The target is alpha-1,3-galactosidase B from Bacteroides.

Target sequence: MNDQEAFGIENLTWTPEVYFAYNTIRNNRARGSLFSTPRKTVVEHNLFDHTSGTAILLCGDCNGWYETGSCREVIIRHNRFVNALTNMFQFTNAVISIYPEIPDLAHQVKYFHGGKPGAIQITDNEFETFDLPILYAKSVDGLVFKRNRIHTNTDYKPFHWNQNCFLLEKVNRVEIAE

Starting minibinder sequence: GETYRLEIEYIDKRGRTRRVIFTVPADGRNTWVVYLDANRTSELKVKLTDRQGNEFEVQYIRQ

The predicted pose of the binder on its target:
Amino acid sequence: MNDQEAFGIENLTWTPEVYFAYNTIRNNRARGSLFSTPRKTVVEHNLFDHTSGTAILLCGDCNGWYETGSCREVIIRHNRFVNALTNMFQFTNAVISIYPEIPDLAHQVKYFHGGKPGAIQITDNEFETFDLPILYAKSVDGLVFKRNRIHTNTDYKPFHWNQNCFLLEKVNRVEIAE
Amino acid sequence: GETYRLEIEYIDKRGRTRRVIFTVPADGRNTWVVYLDANRTSELKVKLTDRQGNEFEVQYIRQ
Repeated sequence: MNDQEAFGIENLTWTPEVYFAYNTIRNNRARGSLFSTPRKTVVEHNLFDHTSGTAILLCGDCNGWYETGSCREVIIRHNRFVNALTNMFQFTNAVISIYPEIPDLAHQVKYFHGGKPGAIQITDNEFETFDLPILYAKSVDGLVFKRNRIHTNTDYKPFHWNQNCFLLEKVNRVEIAE
Repeated sequence: GETYRLEIEYIDKRGRTRRVIFTVPADGRNTWVVYLDANRTSELKVKLTDRQGNEFEVQYIRQ
């Protein structure tokens, strides 16, 4: 009988902050970018144009071997996303995907990402899209999505079955606004 | 190889405060998994030090 709980411990001493800005990511085969640091991440003033999968992936691993850390503070702002999700490819859940690998989400006691109000902020971005969702989020505590502009187009036939703008699974302290 | 001292204080399934000490490998690693009889709501107090007594910044996540 296994009545013990597993905990991942991470030494943060040498993990970097990330500043990802003024880049053009265009025509990527899979995902546009991936971030997995617990340190502050700022993604701003970028163009993500025709990424075949998700433009931004926040990932993580809970499979008993804690191999990538949770994101604790992420700011995604002033970016332009144009026609992501042009193909069904790995990690194509949404234009922005917060997608940790969690074997048993229903029994997870804590949240993988976040941990404070406004931990992950997606604000003041422009989305031009033929498909949905805009945002997929799993296991997040502290999520803000506001002041983003979403423009739909018919450049491609929508591929995804799910037509909800937001797809949220086990998300706490959520603020979604105009 | 080089090792760190990993000290964890937590509340066990009977509600008692427990403290455990692990010696963990440092070479090529910054992550470790430990198994504790912690109750479902227990937070951990985690301290990671080297042999010189330097304390490192750490985080944890319940899997």

All structures and binding effects described here are computational predictions, with no experimental measurement behind them.

The first variant combines I8K and N30K and is classified as affinity-reducing by the prediction. In the starting binder, I8 only grazes target I9, whereas the loop residue N30 packs against target N11 and hydrogen-bonds to it, including backbone to backbone. With the two lysines, the model cannot place the binder reliably, so there are no new contacts to interpret. Losing the asparagine's polar fit is a plausible cause, but either swap could be responsible. The starting design remains the current lead.

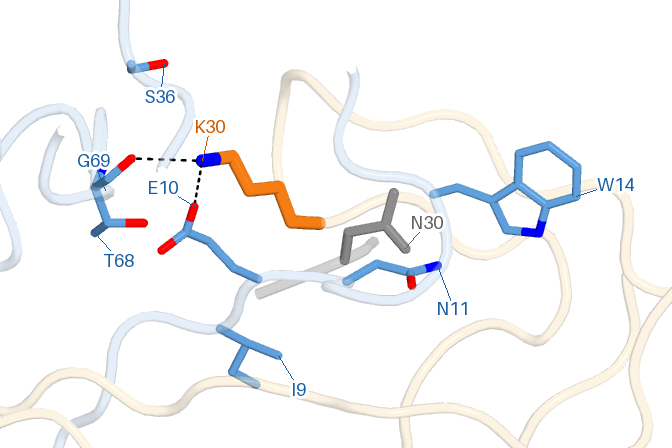
N30K is shown near target I9, E10 and N11, with the old side chain in gray, the new one in orange and target residues in blue, as in every close-up. The close-ups each come from a single predicted structure, whose polar contacts are dashed; a bond that most other predictions lack is treated as absent in the text.

With K13L, the modelled complex holds about as well as before. The binder's K13, in a loop, forms a salt bridge with target E5, hydrogen-bonds to the backbone of target D3 and packs against that residue. Leucine keeps only the packing. Lysine suits this acidic stretch, yet its polar contacts seem to contribute little, perhaps because water competes for them. The swap is not kept.

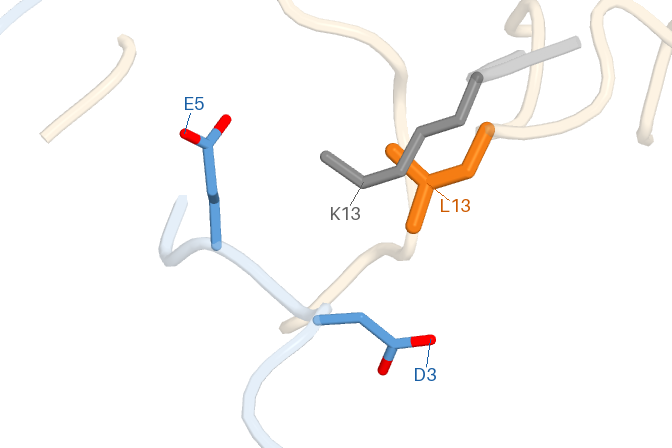
K13L is shown with target D3 and E5.

Given A38P and F56I together, the model expects diminished binding. Both sit in binder loops: A38 rests against target F7, and F56 lies across target N11, T13 and W14. The variant yields no trustworthy bound structure. Proline could distort its loop, and isoleucine lacks the broad face of an aromatic ring, but the two effects cannot be separated. Both swaps are dropped.

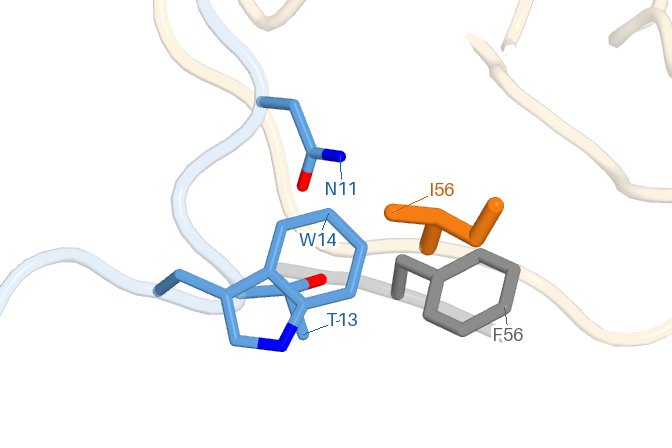
F56I is shown with target N11, T13 and W14.

The variant bearing V34M and D37N is predicted to perform like the current lead. V34, in the binder's third strand, makes a backbone hydrogen bond with target F7 and packs on target I9. Methionine preserves the bond and gives up the packing. In the following loop, binder D37 just brushes target Q4, and asparagine is similarly peripheral to target D3 and Q4. The backbone pairing may matter more here than valine's side-chain contact. Neither swap is adopted.

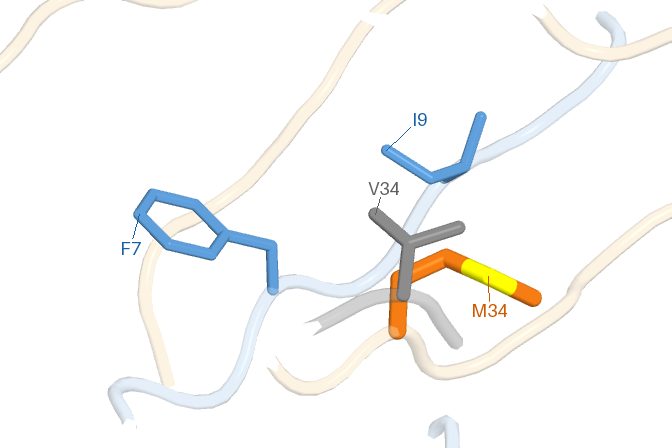
V34M is shown with target F7 and I9.

Following V34F, the binder is expected to hold the target less tightly. Where valine paired with target F7 and touched target I9, phenylalanine leaves the binding mode uncertain. Since flexible methionine was tolerated, a reasonable inference is that a bulky, rigid ring does not fit beside the paired strands. Valine stays.

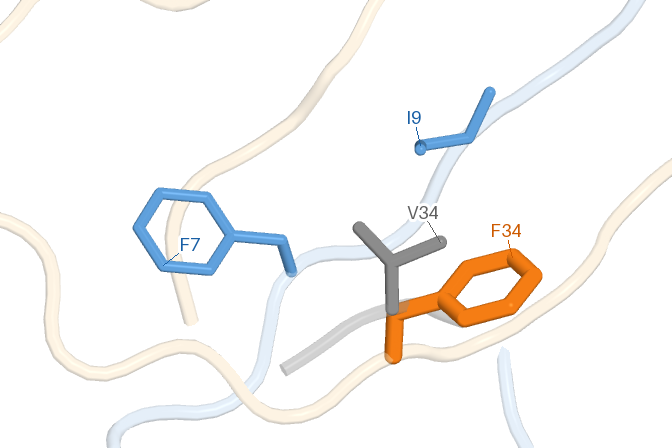
V34F is shown with target F7 and I9.

The next variant, T31V, is classified as affinity-enhancing in the model. At the start of the binder's third strand, threonine packs on target E10 and Y66 and hydrogen-bonds to the Y66 backbone. Valine has nearly the same shape, with a methyl in place of the hydroxyl. It loses the Y66 contacts but packs on target E10, C62, E67 and T68, suggesting that a nonpolar branch nestles better against this target loop. Elsewhere, binder R29 gains a salt bridge with target E67 and binder I8 packs on target I9, while binder Y60 eases off target F7. This variant becomes the current lead.

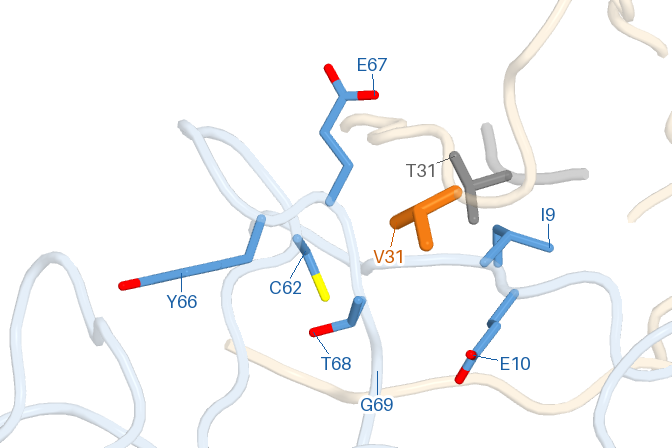
T31V is shown with target E10, C62, Y66, E67 and T68.

Owing to Y60F, the predicted complex weakens. In the binder's fifth strand, both rings only skim target F7, G8, I9 and R72, so the local contacts do not explain the decline. Farther away, binder R29 and R62 lose their salt bridges with target E67 and E5, respectively, while binder R40 gains one with E5. The effect of removing the hydroxyl may be indirect, and the swap is discarded.

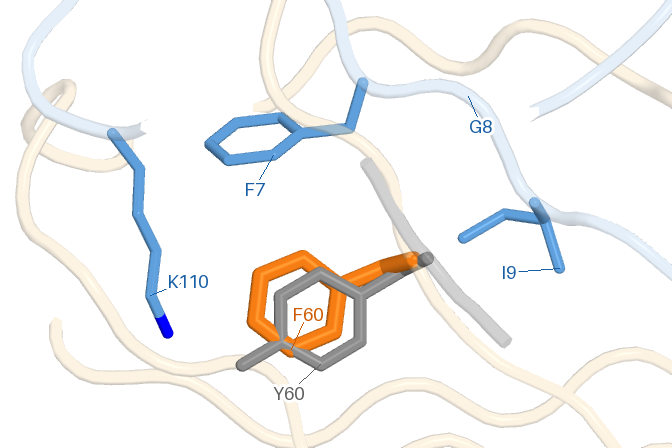
Y60F is shown with target F7, G8, I9 and K110.

For Q63L, the model expects essentially unaltered binding. The binder's last residue makes a backbone hydrogen bond with target A6, packs on target A6 and P103, and hydrogen-bonds to target N63. Leucine retains the A6 contacts and trades the others for packing on target F7, C62 and F112. The added nonpolar contact may roughly offset what is lost. The current lead keeps its glutamine.

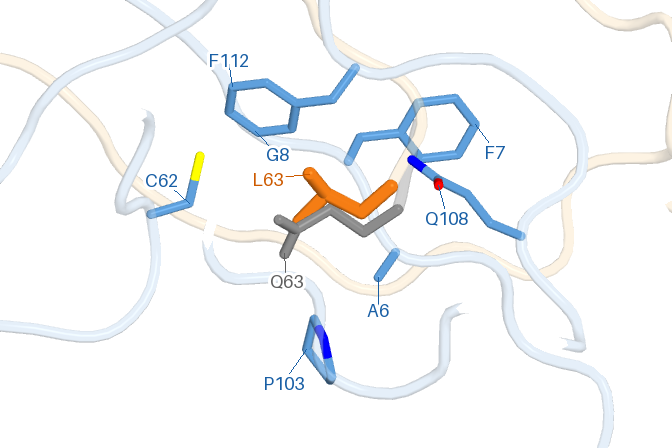
Q63L is shown with target A6, F7, C62, P103 and F112.

The variant carrying L6E underperforms the current lead in the prediction. L6, in the binder's first strand, packs on target I9, and glutamate still reaches that residue. A contact can persist while its chemistry worsens: a carboxylate is costly to strip of water, and isoleucine offers it no polar partner. That is the likely penalty, and leucine is retained.

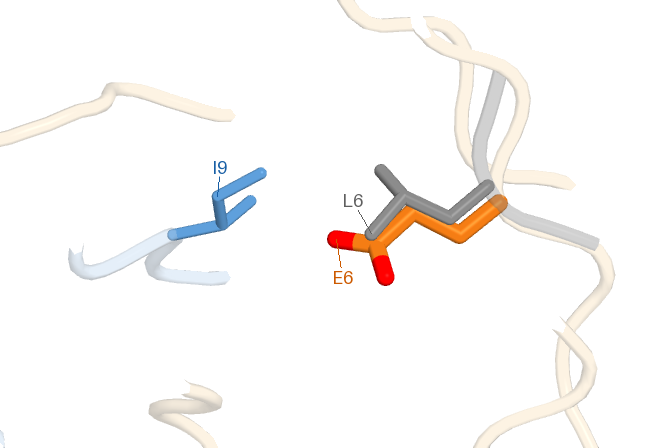
L6E is shown with target I9.

After V33L and V34A, the binder should, by the model, bind about as tightly as the current lead. In the third strand, V33 packs on target C62 and N63, and leucine keeps only C62. Alanine at binder position 34 loses the contact with target I9 but maintains the backbone bond to target F7. As with methionine, the packing at 34 looks dispensable, although each result includes a second swap. Neither change is carried forward.

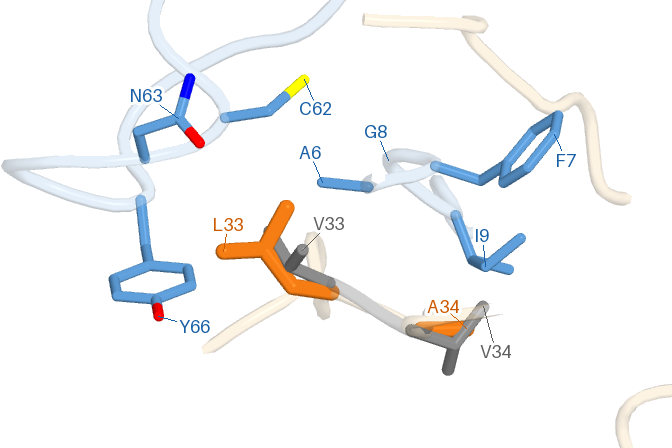
V33L and V34A are shown with target F7, I9, C62 and N63.

The computed classification for R62W is affinity-enhancing. In the binder's terminal loop, arginine forms a salt bridge with target E5 and packs on target F7 and V109. Tryptophan gives up the bridge but spreads over target E5, F7, V109 and K110, and its backbone hydrogen-bonds to target Q108. Binder I61 also gains packing on target G69 and S70, while the salt bridges from binder R29 and E43 disappear. A broad ring lying on nonpolar groups, including the carbon chain of a lysine, appears to be worth more here than the charge pairs. R62W joins T31V in the current lead.

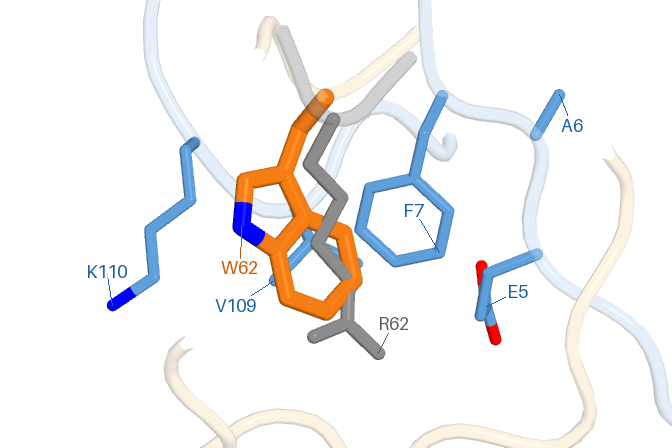
R62W is shown with target E5, F7, V109 and K110.

With Q59K, the modelled complex weakens sharply. Q59, in the binder's fifth strand, pairs through its backbone with target E10, packs on target L12, and makes further hydrogen bonds to E10 and the backbone of target S70. Lysine keeps the pairing and packing, loses the further bonds, and brings a positive charge near target R72. Binder V31 and V33 also slip off target C62. Lost hydrogen bonds and repulsion could both contribute in this setting, and the variant is set aside.

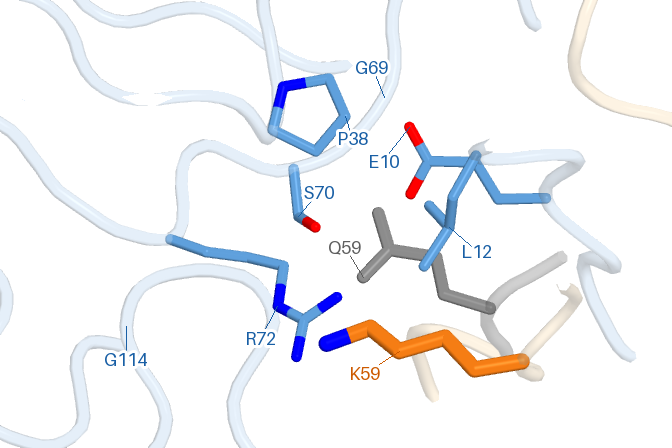
Q59K is shown with target E10, L12, S70 and R72.

Given L36N, the model anticipates diminished binding. L36, in the binder's third strand, pairs with the backbone of target E5 and packs on target F7. Asparagine keeps both contacts, packs on E5 too, and adds a hydrogen bond to the backbone of target Q4. However, a polar amide is probably a poorer neighbor for the F7 ring, and binder L6 and I8 lose their packing on target I9 as V58 and Y60 move onto it. An extra hydrogen bond does not guarantee a gain, and leucine stays.

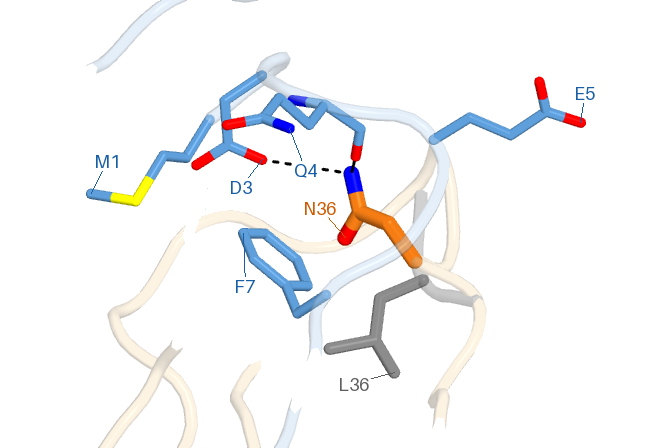
L36N is shown with target Q4, E5 and F7.

The variant bearing Q63L, now in the presence of binder W62, is predicted to outperform the current lead. Here glutamine packs on target A6, F7 and C62 and hydrogen-bonds to target N63. Leucine sheds that bond, keeps the backbone bond to A6 and extends the packing to target G8 and F112. The same swap was neutral beside binder R62, so the neighboring tryptophan may position the tail to make better use of a hydrophobic side chain. Q63L is carried forward.

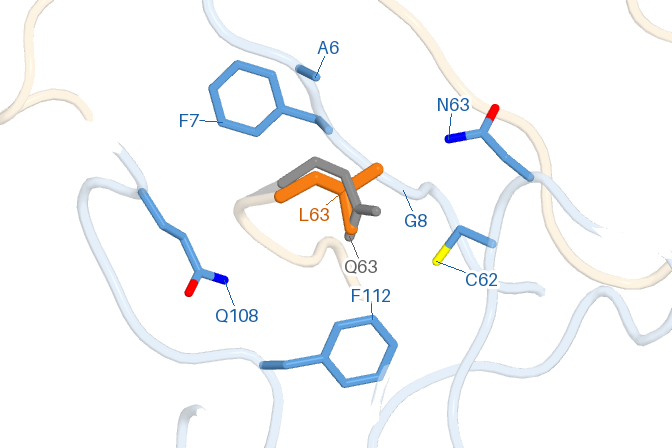
Q63L is shown with target A6, F7, G8, C62, N63 and F112.

Following Q59K and Y60Q together, the binder is expected to bind more tightly. Lysine keeps the backbone pairing with target E10 and the packing on target L12 and R72, but loses glutamine's other hydrogen bonds to E10 and R72 and again sits near the arginine's positive charge. At binder position 60, glutamine preserves a backbone hydrogen bond to target R72 while giving up tyrosine's packing on target F7. These contacts do not explain the gain. Q59K alone was very harmful earlier, but the lead has since acquired L63 and Y60Q is untested alone, so neither swap can take the credit. Both enter the current lead.

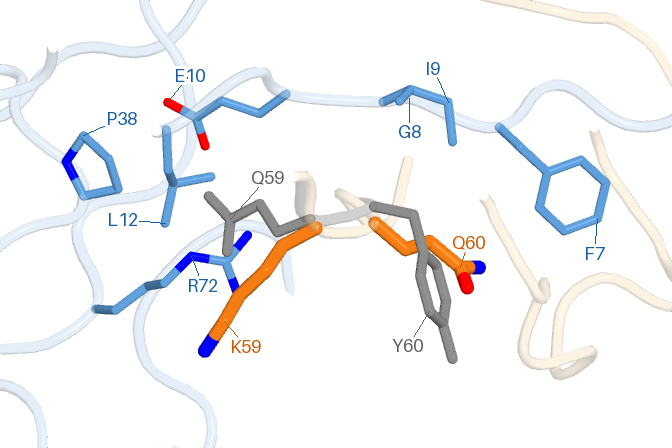
Q59K and Y60Q are shown with target F7, E10, L12 and R72.

The variant Q60G is classified as strongly affinity-reducing by the model. The backbone hydrogen bond from binder position 60 to target R72 disappears, and glycine scarcely reaches target G8 and I9. Next door, binder I61 loses its packing on target C62. Because the lost bond belongs to the backbone, the likely cause is conformational: glycine is flexible, favors strands poorly and may loosen this segment. Glutamine is kept.

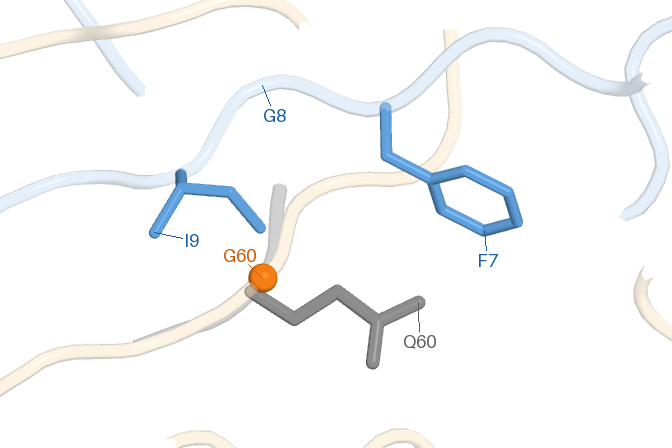
Q60G is shown with target F7, G8 and I9.

With R40E, the predicted complex stays about as stable as before. This binder loop arginine forms salt bridges with target E5 and D104, packs on E5 and target H107, and hydrogen-bonds to the H107 backbone. Glutamate packs on target E5 and V109 and places its negative charge near E5. That a charge reversal matters so little suggests that these salt bridges add little overall. The swap is not adopted.

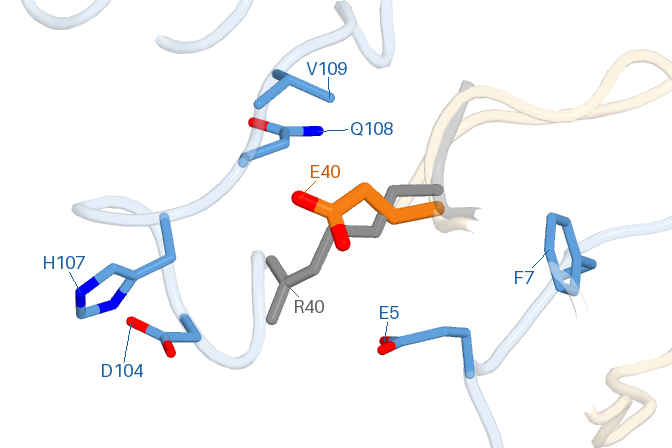
R40E is shown with target E5, D104, H107 and V109.

The best design overall carries T31V, Q59K, Y60Q, R62W and Q63L. It is predicted to bind far better than the starting design, with a confidently modelled interface.

Final sequence: GETYRLEIEYIDKRGRTRRVIFTVPADGRNVWVVYLDANRTSELKVKLTDRQGNEFEVKQIWL

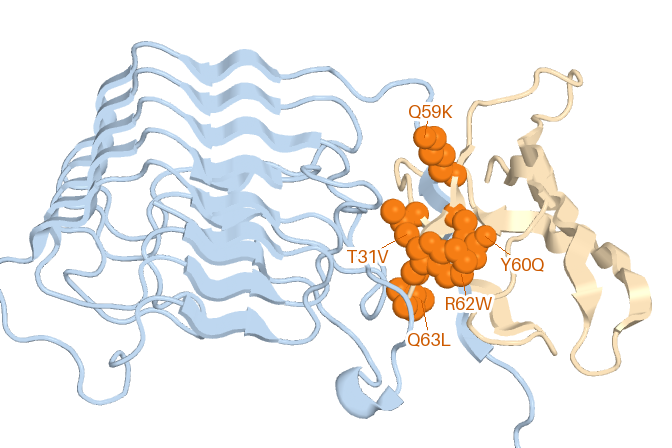
The final complex is shown with the target in pale blue, the binder in pale orange and the side chains that differ from the start as orange spheres.

For this target, the predictions favor a binder that pairs its backbone along both sides of the segment from target E5 to L12. Binder positions 30, 32, 34 and 36 line one side, and 57, 59 and 61 the other. Target F7 and I9 are best met with nonpolar side chains, notably leucines at binder positions 36 and 6. Binder N30 and F56, near target N11 and W14, are sensible to preserve, although each was changed only as part of a pair.

The modelled gains favor valine at binder position 31 against target C62 and T68, tryptophan at 62, which finally rests on target K110 and Y111, and leucine beside it at 63 against target A6, F7 and F112. Binder K59 and Q60 are supported only as a pair. The salt bridges from binder positions 13, 40 and 62 appear expendable. The changes to avoid are a rigid ring at binder position 34, a negative charge at 6, a polar amide at 36, glycine or phenylalanine at 60, and lysine at 59 on its own.